Interviewer: What chemical problem does this site pose?

Designer: The target, a diguanylate cyclase from Pseudoalteromonas espejiana, presents greasy side chains on strands and helices, bordered by polar loops. A binder has to cover that surface while satisfying the polar groups it buries. All structures and binding outcomes here come from computation, not measurement.

Interviewer: The target sequence is: MECGDDLAIILIDIDHFKLFNDRYGHVEGDLCLYNVAQAIACTVSRTEDFVARYGGEEFVVLLPQTDKQGALFIAEHIQKAIEELQIPHADSFTGYLTLSMGINAINKDVECAQKDFIKAADSALYYSKRQGRNCLALS

The starting minibinder, 78 residues long, is: MYRRLYLVAVDPDGRPIGVGRYLARSVDAVLEEARDEYADEPDATLVVFDDLVEPLTEEAPEGFNPVDAYLEVLLRRR

Modelled complex:
């Protein structure tokens, strides 16, 4: 029996962004943030999707009517979109700017406090960073 | 140029009561349409922001986080 919609969140962090700013300066850092934001927004272009910066170097994607598999698909496309930008980052292991991502999704029947919903995605994001960055993790 | 703009309507107690997404040329265009939509809530504050989460109106409540407010509405609507 269905009640309500599935909801997914992707939390995104730019890997080594403090080092990026230290090396290239804050003007280049601001341009980098803009280019990353635009690439994410172009990737998640459904009219119901929400994409925004959630902190200095963090972005949030909110995906109504999206389950875990759908969120994973979107996160993988975001990763590819950023890879295609080929933004140089000399202090990154790859030589390019990369993202780490944490995903959470809840079924349409699950009650969930906002704090717990976000916290699960944030924990997954933290785990992806501990795994070496440049990856995504599911809660 | 048209751009993707977001809105959160907030009641006088600081609680988010509605959200909206707009493809619009200006903040004023969003506010005009939203004011009509929220005509039954004349005391609501309308906060408009872009996808960089830059508040584009000066009326936001102290400590207001537009992303958290937007998510709160989405979770409530499920």

What does the substitution R21P do?

Designer: R21, on the binder's second strand, hydrogen-bonds to the backbone of target T47 and lies against T47 and E48. With proline, predicted binding is stronger, so this mutant becomes the incumbent, the design to beat. P21 still touches T47, but the hydrogen bond goes, as does one from binder R78 to target D5. The contacts don't explain the gain.

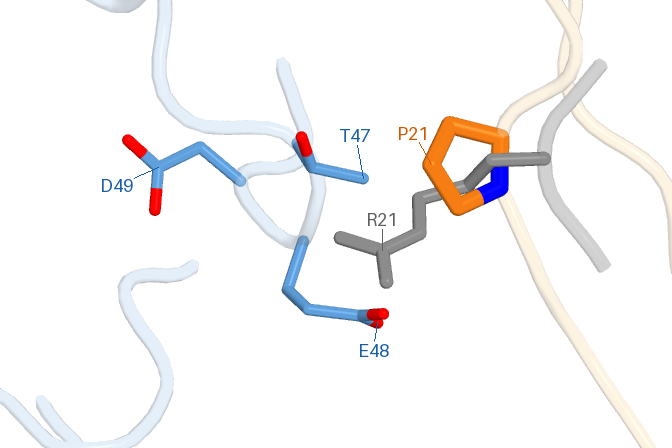
R21P beside target T47, E48 and D49, with the old side chain gray, the new one orange and target residues blue. These views use one predicted model apiece and draw its polar contacts as dashes; the description keeps to bonds found in a majority of the models.

Interviewer: What about R4N, on the first strand?

Designer: R4 hydrogen-bonds to the backbone of target loop residues S45, R46 and D49. The mutant is a poorer predicted binder. N4 makes no lasting contact, probably because asparagine is too short to reach the loop.

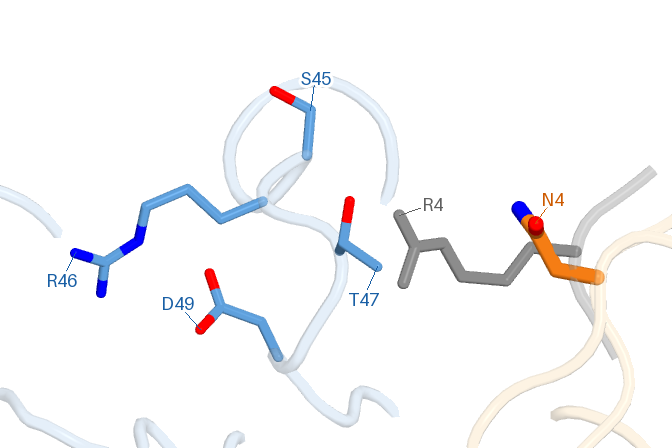
R4N with target S45, R46, T47 and D49.

Interviewer: And Y6L, along the same strand?

Designer: Y6 rests on target F50 and hydrogen-bonds to the backbone of target V51. Leucine is predicted to impair binding. The complex has no reliable modelled arrangement, so I can only infer that the ring, the hydroxyl or both matter.

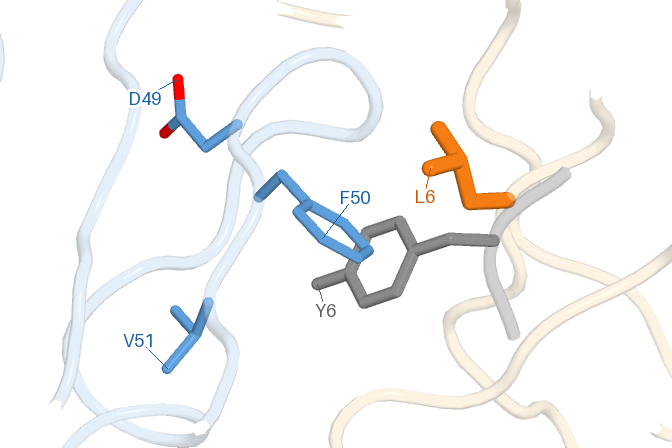
Y6L with target D49, F50 and V51.

Interviewer: How does V67Y fare?

Designer: V67, in the binder's second helix, nestles against target F50, Y54 and V60. The mutant is predicted to bind more weakly. Tyrosine keeps F50 and V60 but loses Y54, suggesting that a compact side chain fits this spot better.

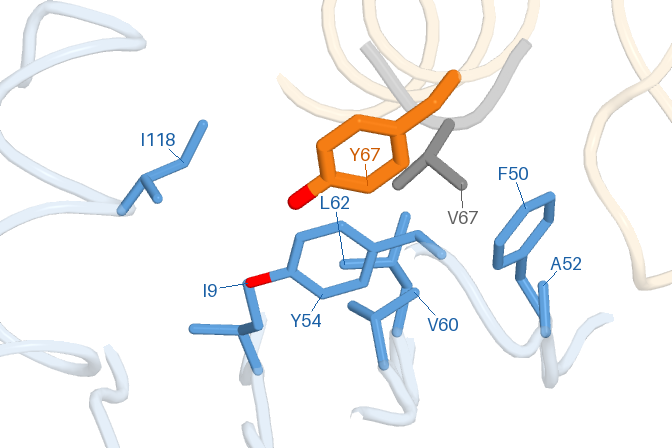
V67Y among target residues including F50, Y54 and V60.

Interviewer: What happens with R78W, at the binder's C terminus?

Designer: R78 lies along target L7 and I106 and hydrogen-bonds to the backbone of N107 and V110. Predicted binding is weaker. Tryptophan spreads over target D5, D6, L7, I106, N107 and K108, but both hydrogen bonds vanish, and binder L74 leaves target L7. Broader contact apparently cannot replace arginine's polar tip.

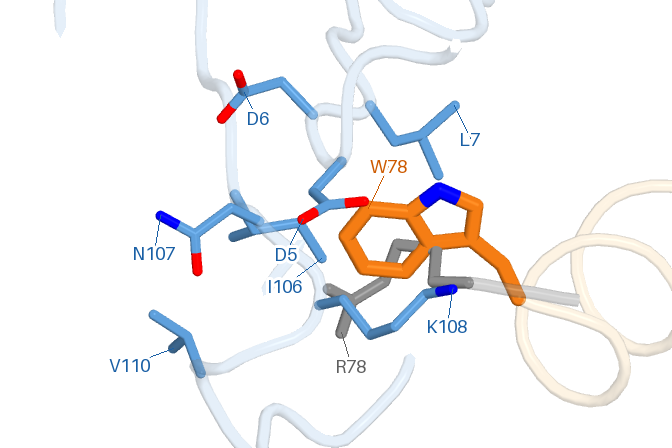
R78W with target D5, D6, L7, I106, N107, K108 and V110.

Interviewer: And F49W, on the third strand?

Designer: Binder F49 sits against target F50. This substitution is predicted to impair binding. W49 finds no stable contact, and the backbone hydrogen bond between binder D51 and target R53 is lost, despite gains at binder Y70 and R78. The larger ring may unsettle the strand's fit.

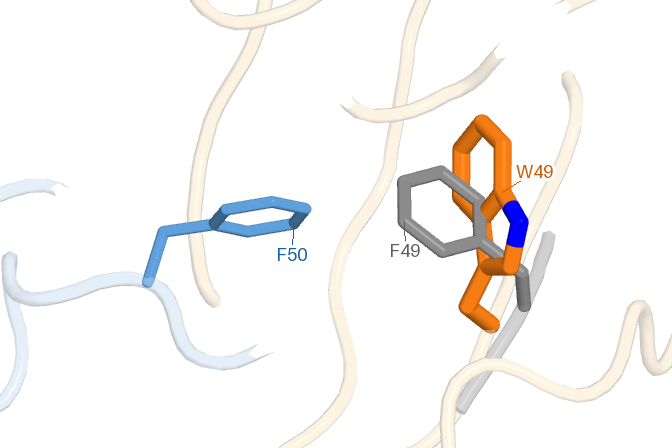
F49W beside target F50.

Interviewer: What does R4Y give?

Designer: It replaces the arginine bonded to the backbone of target S45, R46 and D49, and the result is a poorer predicted binder. Tyrosine only grazes S45. A rigid ring with one hydroxyl presumably cannot imitate a flexible chain carrying several hydrogen-bond donors.

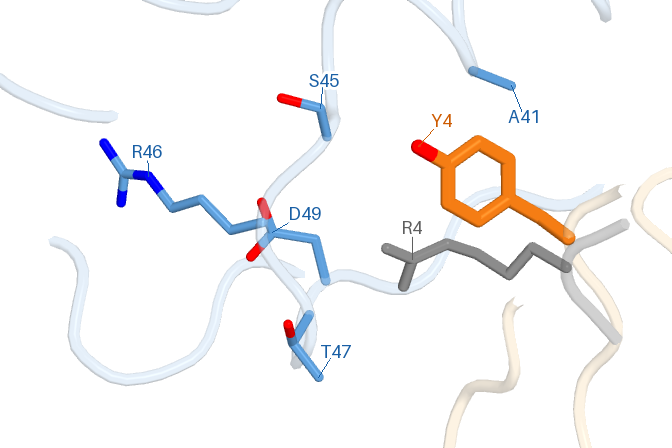
R4Y with target A41, S45, R46, T47 and D49.

Interviewer: And R4A?

Designer: The starting point is the same arginine, holding the same target loop. With alanine, predicted binding is weaker. A4 has no consistent contact, and since a methyl group is unlikely to clash, the cost probably lies in losing arginine's interactions.

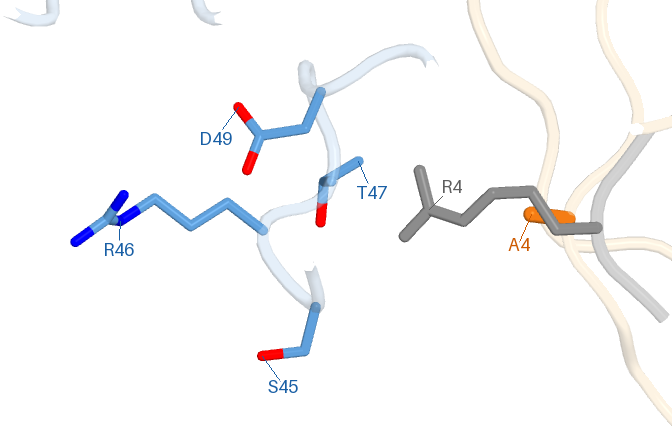
R4A with target S45, R46, T47 and D49.

Interviewer: What about Y70K, in the second helix?

Designer: Y70 also leans on target F50. The mutant is predicted to bind more weakly. Lysine touches target F50 and L62, and binder V19 reaches F50, but binder F49 loses its contact there and R4 loses its bond to target R46. A charged chain is probably a poor substitute for a ring on this greasy patch.

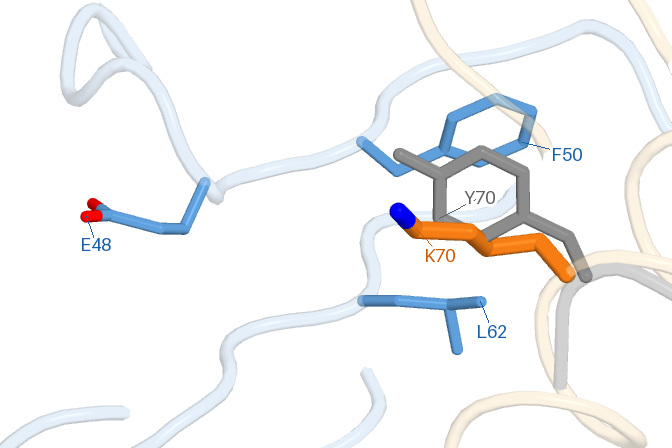
Y70K with target E48, F50 and L62.

Interviewer: How does L52W turn out?

Designer: Binder L52, in a loop, only brushes target Y34, A37 and R53. Tryptophan is predicted to improve binding, and it joins P21 in the incumbent. W52 settles against target L33, Y34 and R53, so the broad ring seems to cover surface that leucine can hardly reach.

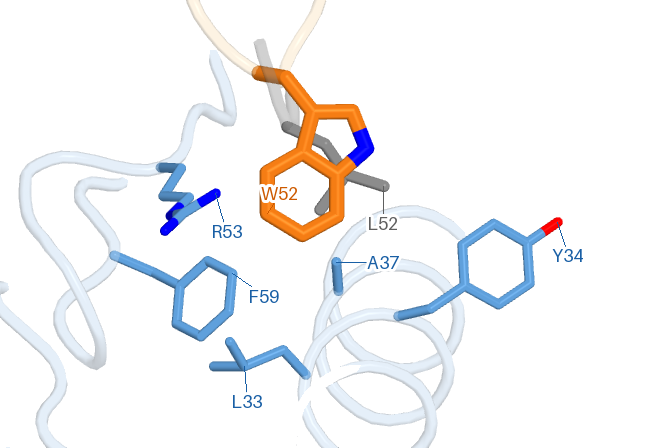
L52W with target L33, Y34, A37, R53 and F59.

Interviewer: And F49N?

Designer: This replaces the binder phenylalanine lying on target F50. Predicted binding is weaker. N49 makes no persistent contact, and other contacts shuffle in both directions. Neither asparagine nor tryptophan holds F50, which suggests that the position needs both the size and the greasiness of phenylalanine.

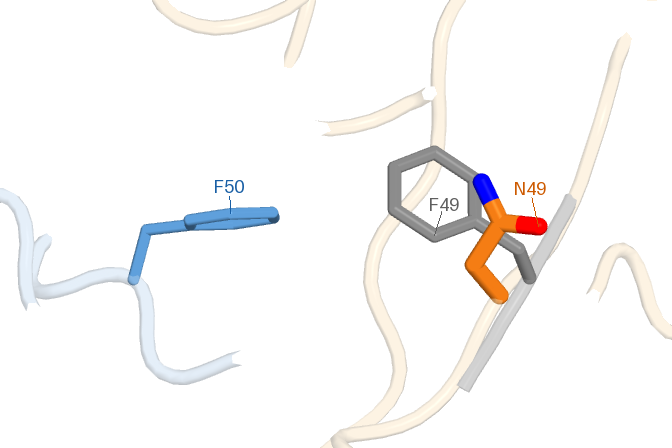
F49N beside target F50.

Interviewer: What does Y70R do?

Designer: It exchanges the tyrosine against target F50 for arginine, giving a far poorer predicted binder. No trustworthy placement emerges, so there are no new contacts to describe. Together with lysine, it suggests that positive charge is a bad trade for this ring.

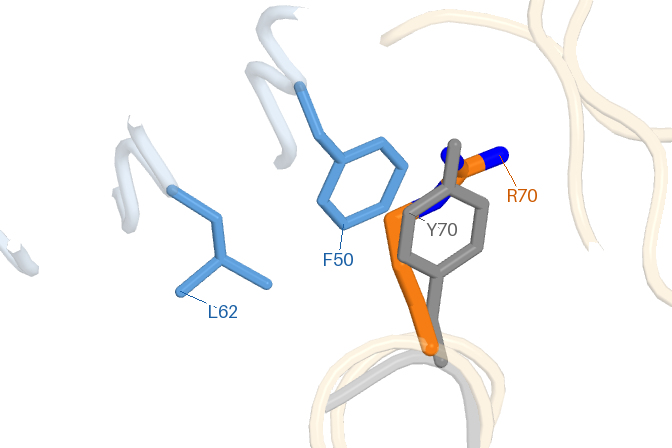
Y70R with target F50 and L62.

Interviewer: And R4Q?

Designer: Glutamine takes the place of the arginine bonded to target S45, R46 and D49. It is predicted to impair binding, even though Q4 hydrogen-bonds to the backbone of target T47 and D49. Reaching the loop is evidently not enough. Arginine's length and charge may both count, as every replacement tried is shorter or stiffer, and neutral.

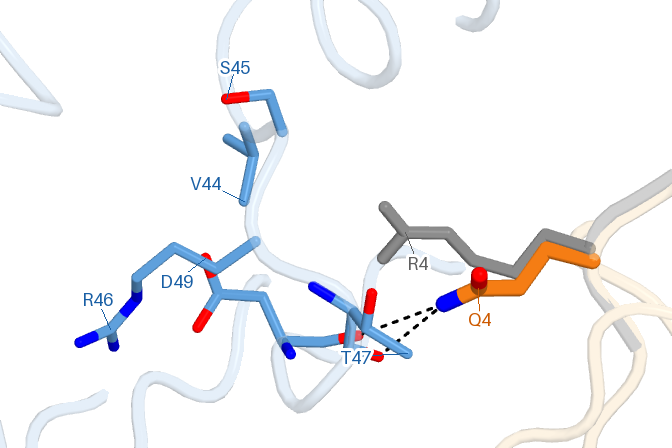
R4Q with target V44, S45, R46, T47 and D49.

Interviewer: What happens with D51I?

Designer: Binder D51, in the loop beside W52, makes just a backbone-to-backbone hydrogen bond with target R53. The mutant is predicted to bind much more tightly and becomes the incumbent. Isoleucine keeps that bond and adds contact with target A37, V51 and A52, while binder P21 regains target T47. The likely reason is that a hydrophobic side chain now fills a nonpolar nook that aspartate leaves unused.

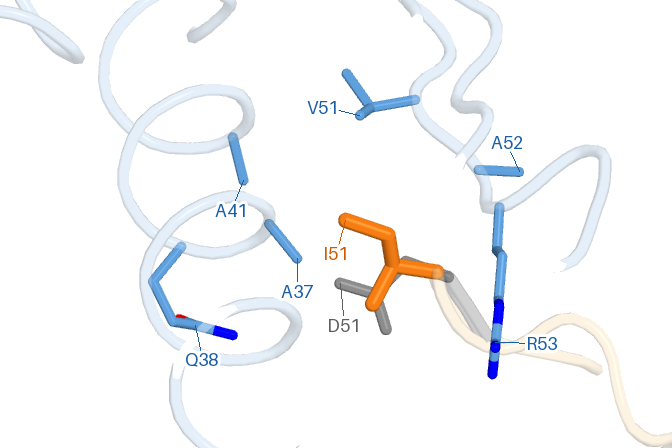
D51I with target A37, Q38, A41, V51, A52 and R53.

Interviewer: And I51E, made from that incumbent?

Designer: I51 covers target A37, V51 and A52 and shares the backbone bond with R53. Predicted binding is far weaker. Glutamate retains the backbone bond and adds a hydrogen bond to target Q38, but gives up the nonpolar contacts. As with aspartate, an acid seems ill suited here, and the extra bond does not compensate.

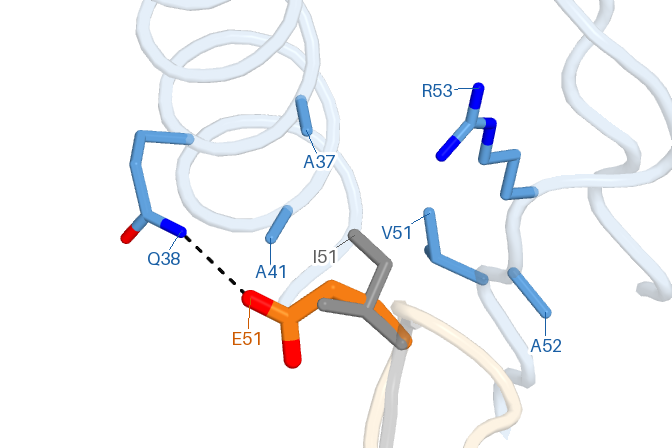
I51E with target A37, Q38, A41, V51, A52 and R53.

Interviewer: What about L71Y?

Designer: L71, in the second helix, tucks among target L62, Q114, F117 and I118. The mutant is a much poorer predicted binder. The binder shifts, Y71 has no settled contact, binder D68 loses its bond to target Q114, and R78 lets go of target L7 and V110. Tyrosine is probably too bulky for the pocket and displaces the helix.

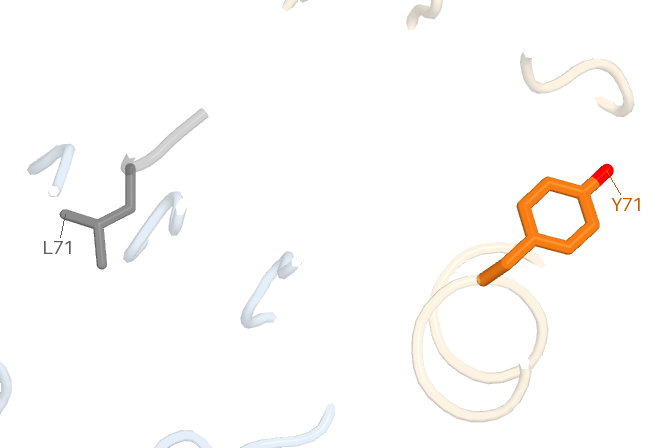
L71Y, with the old binder overlaid on the new pose and no target residue near enough to be drawn.

Interviewer: Which design comes out best overall?

Designer: The one carrying R21P/D51I/L52W. It is a far better predicted binder than the start, with a confidently modelled interface.

Its sequence is: MYRRLYLVAVDPDGRPIGVGPYLARSVDAVLEEARDEYADEPDATLVVFDIWVEPLTEEAPEGFNPVDAYLEVLLRRR

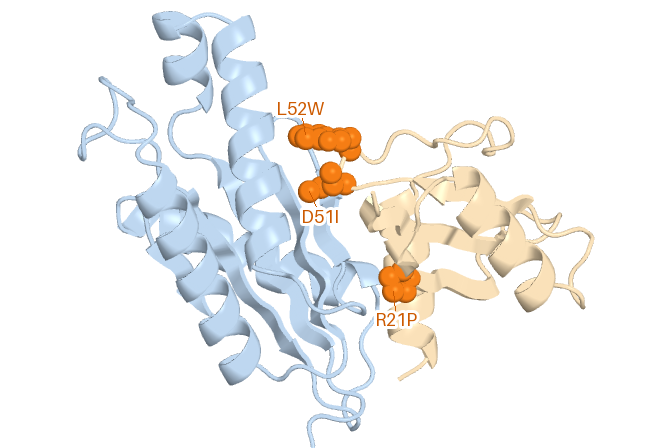
The whole final complex, with the target pale blue, the binder pale orange and side chains that differ from the start as orange spheres.

Interviewer: So what does this target want from a binder?

Designer: The predictions favor a close-fitting hydrophobic core. Binder Y6, F49, V67 and Y70 surround target F50, with aromatic rings preferred at 6, 49 and 70 and a compact side chain at 67. Binder position 71 favors leucine in the pocket by target F117 and I118. In the binder loop, 51 favors a branched hydrophobe over target A37, V51 and A52, alongside the backbone bond to R53, and 52 favors a broad ring against target Y34 and R53.

At the edges, the predictions favor arginines at binder positions 4 and 78, reaching the target's loop backbone at V44 and at N107 and V110 respectively, and proline over arginine at 21. They argue against acids at 51, positive charge at 70, larger rings at 49, 67 and 71, and giving up either edge arginine.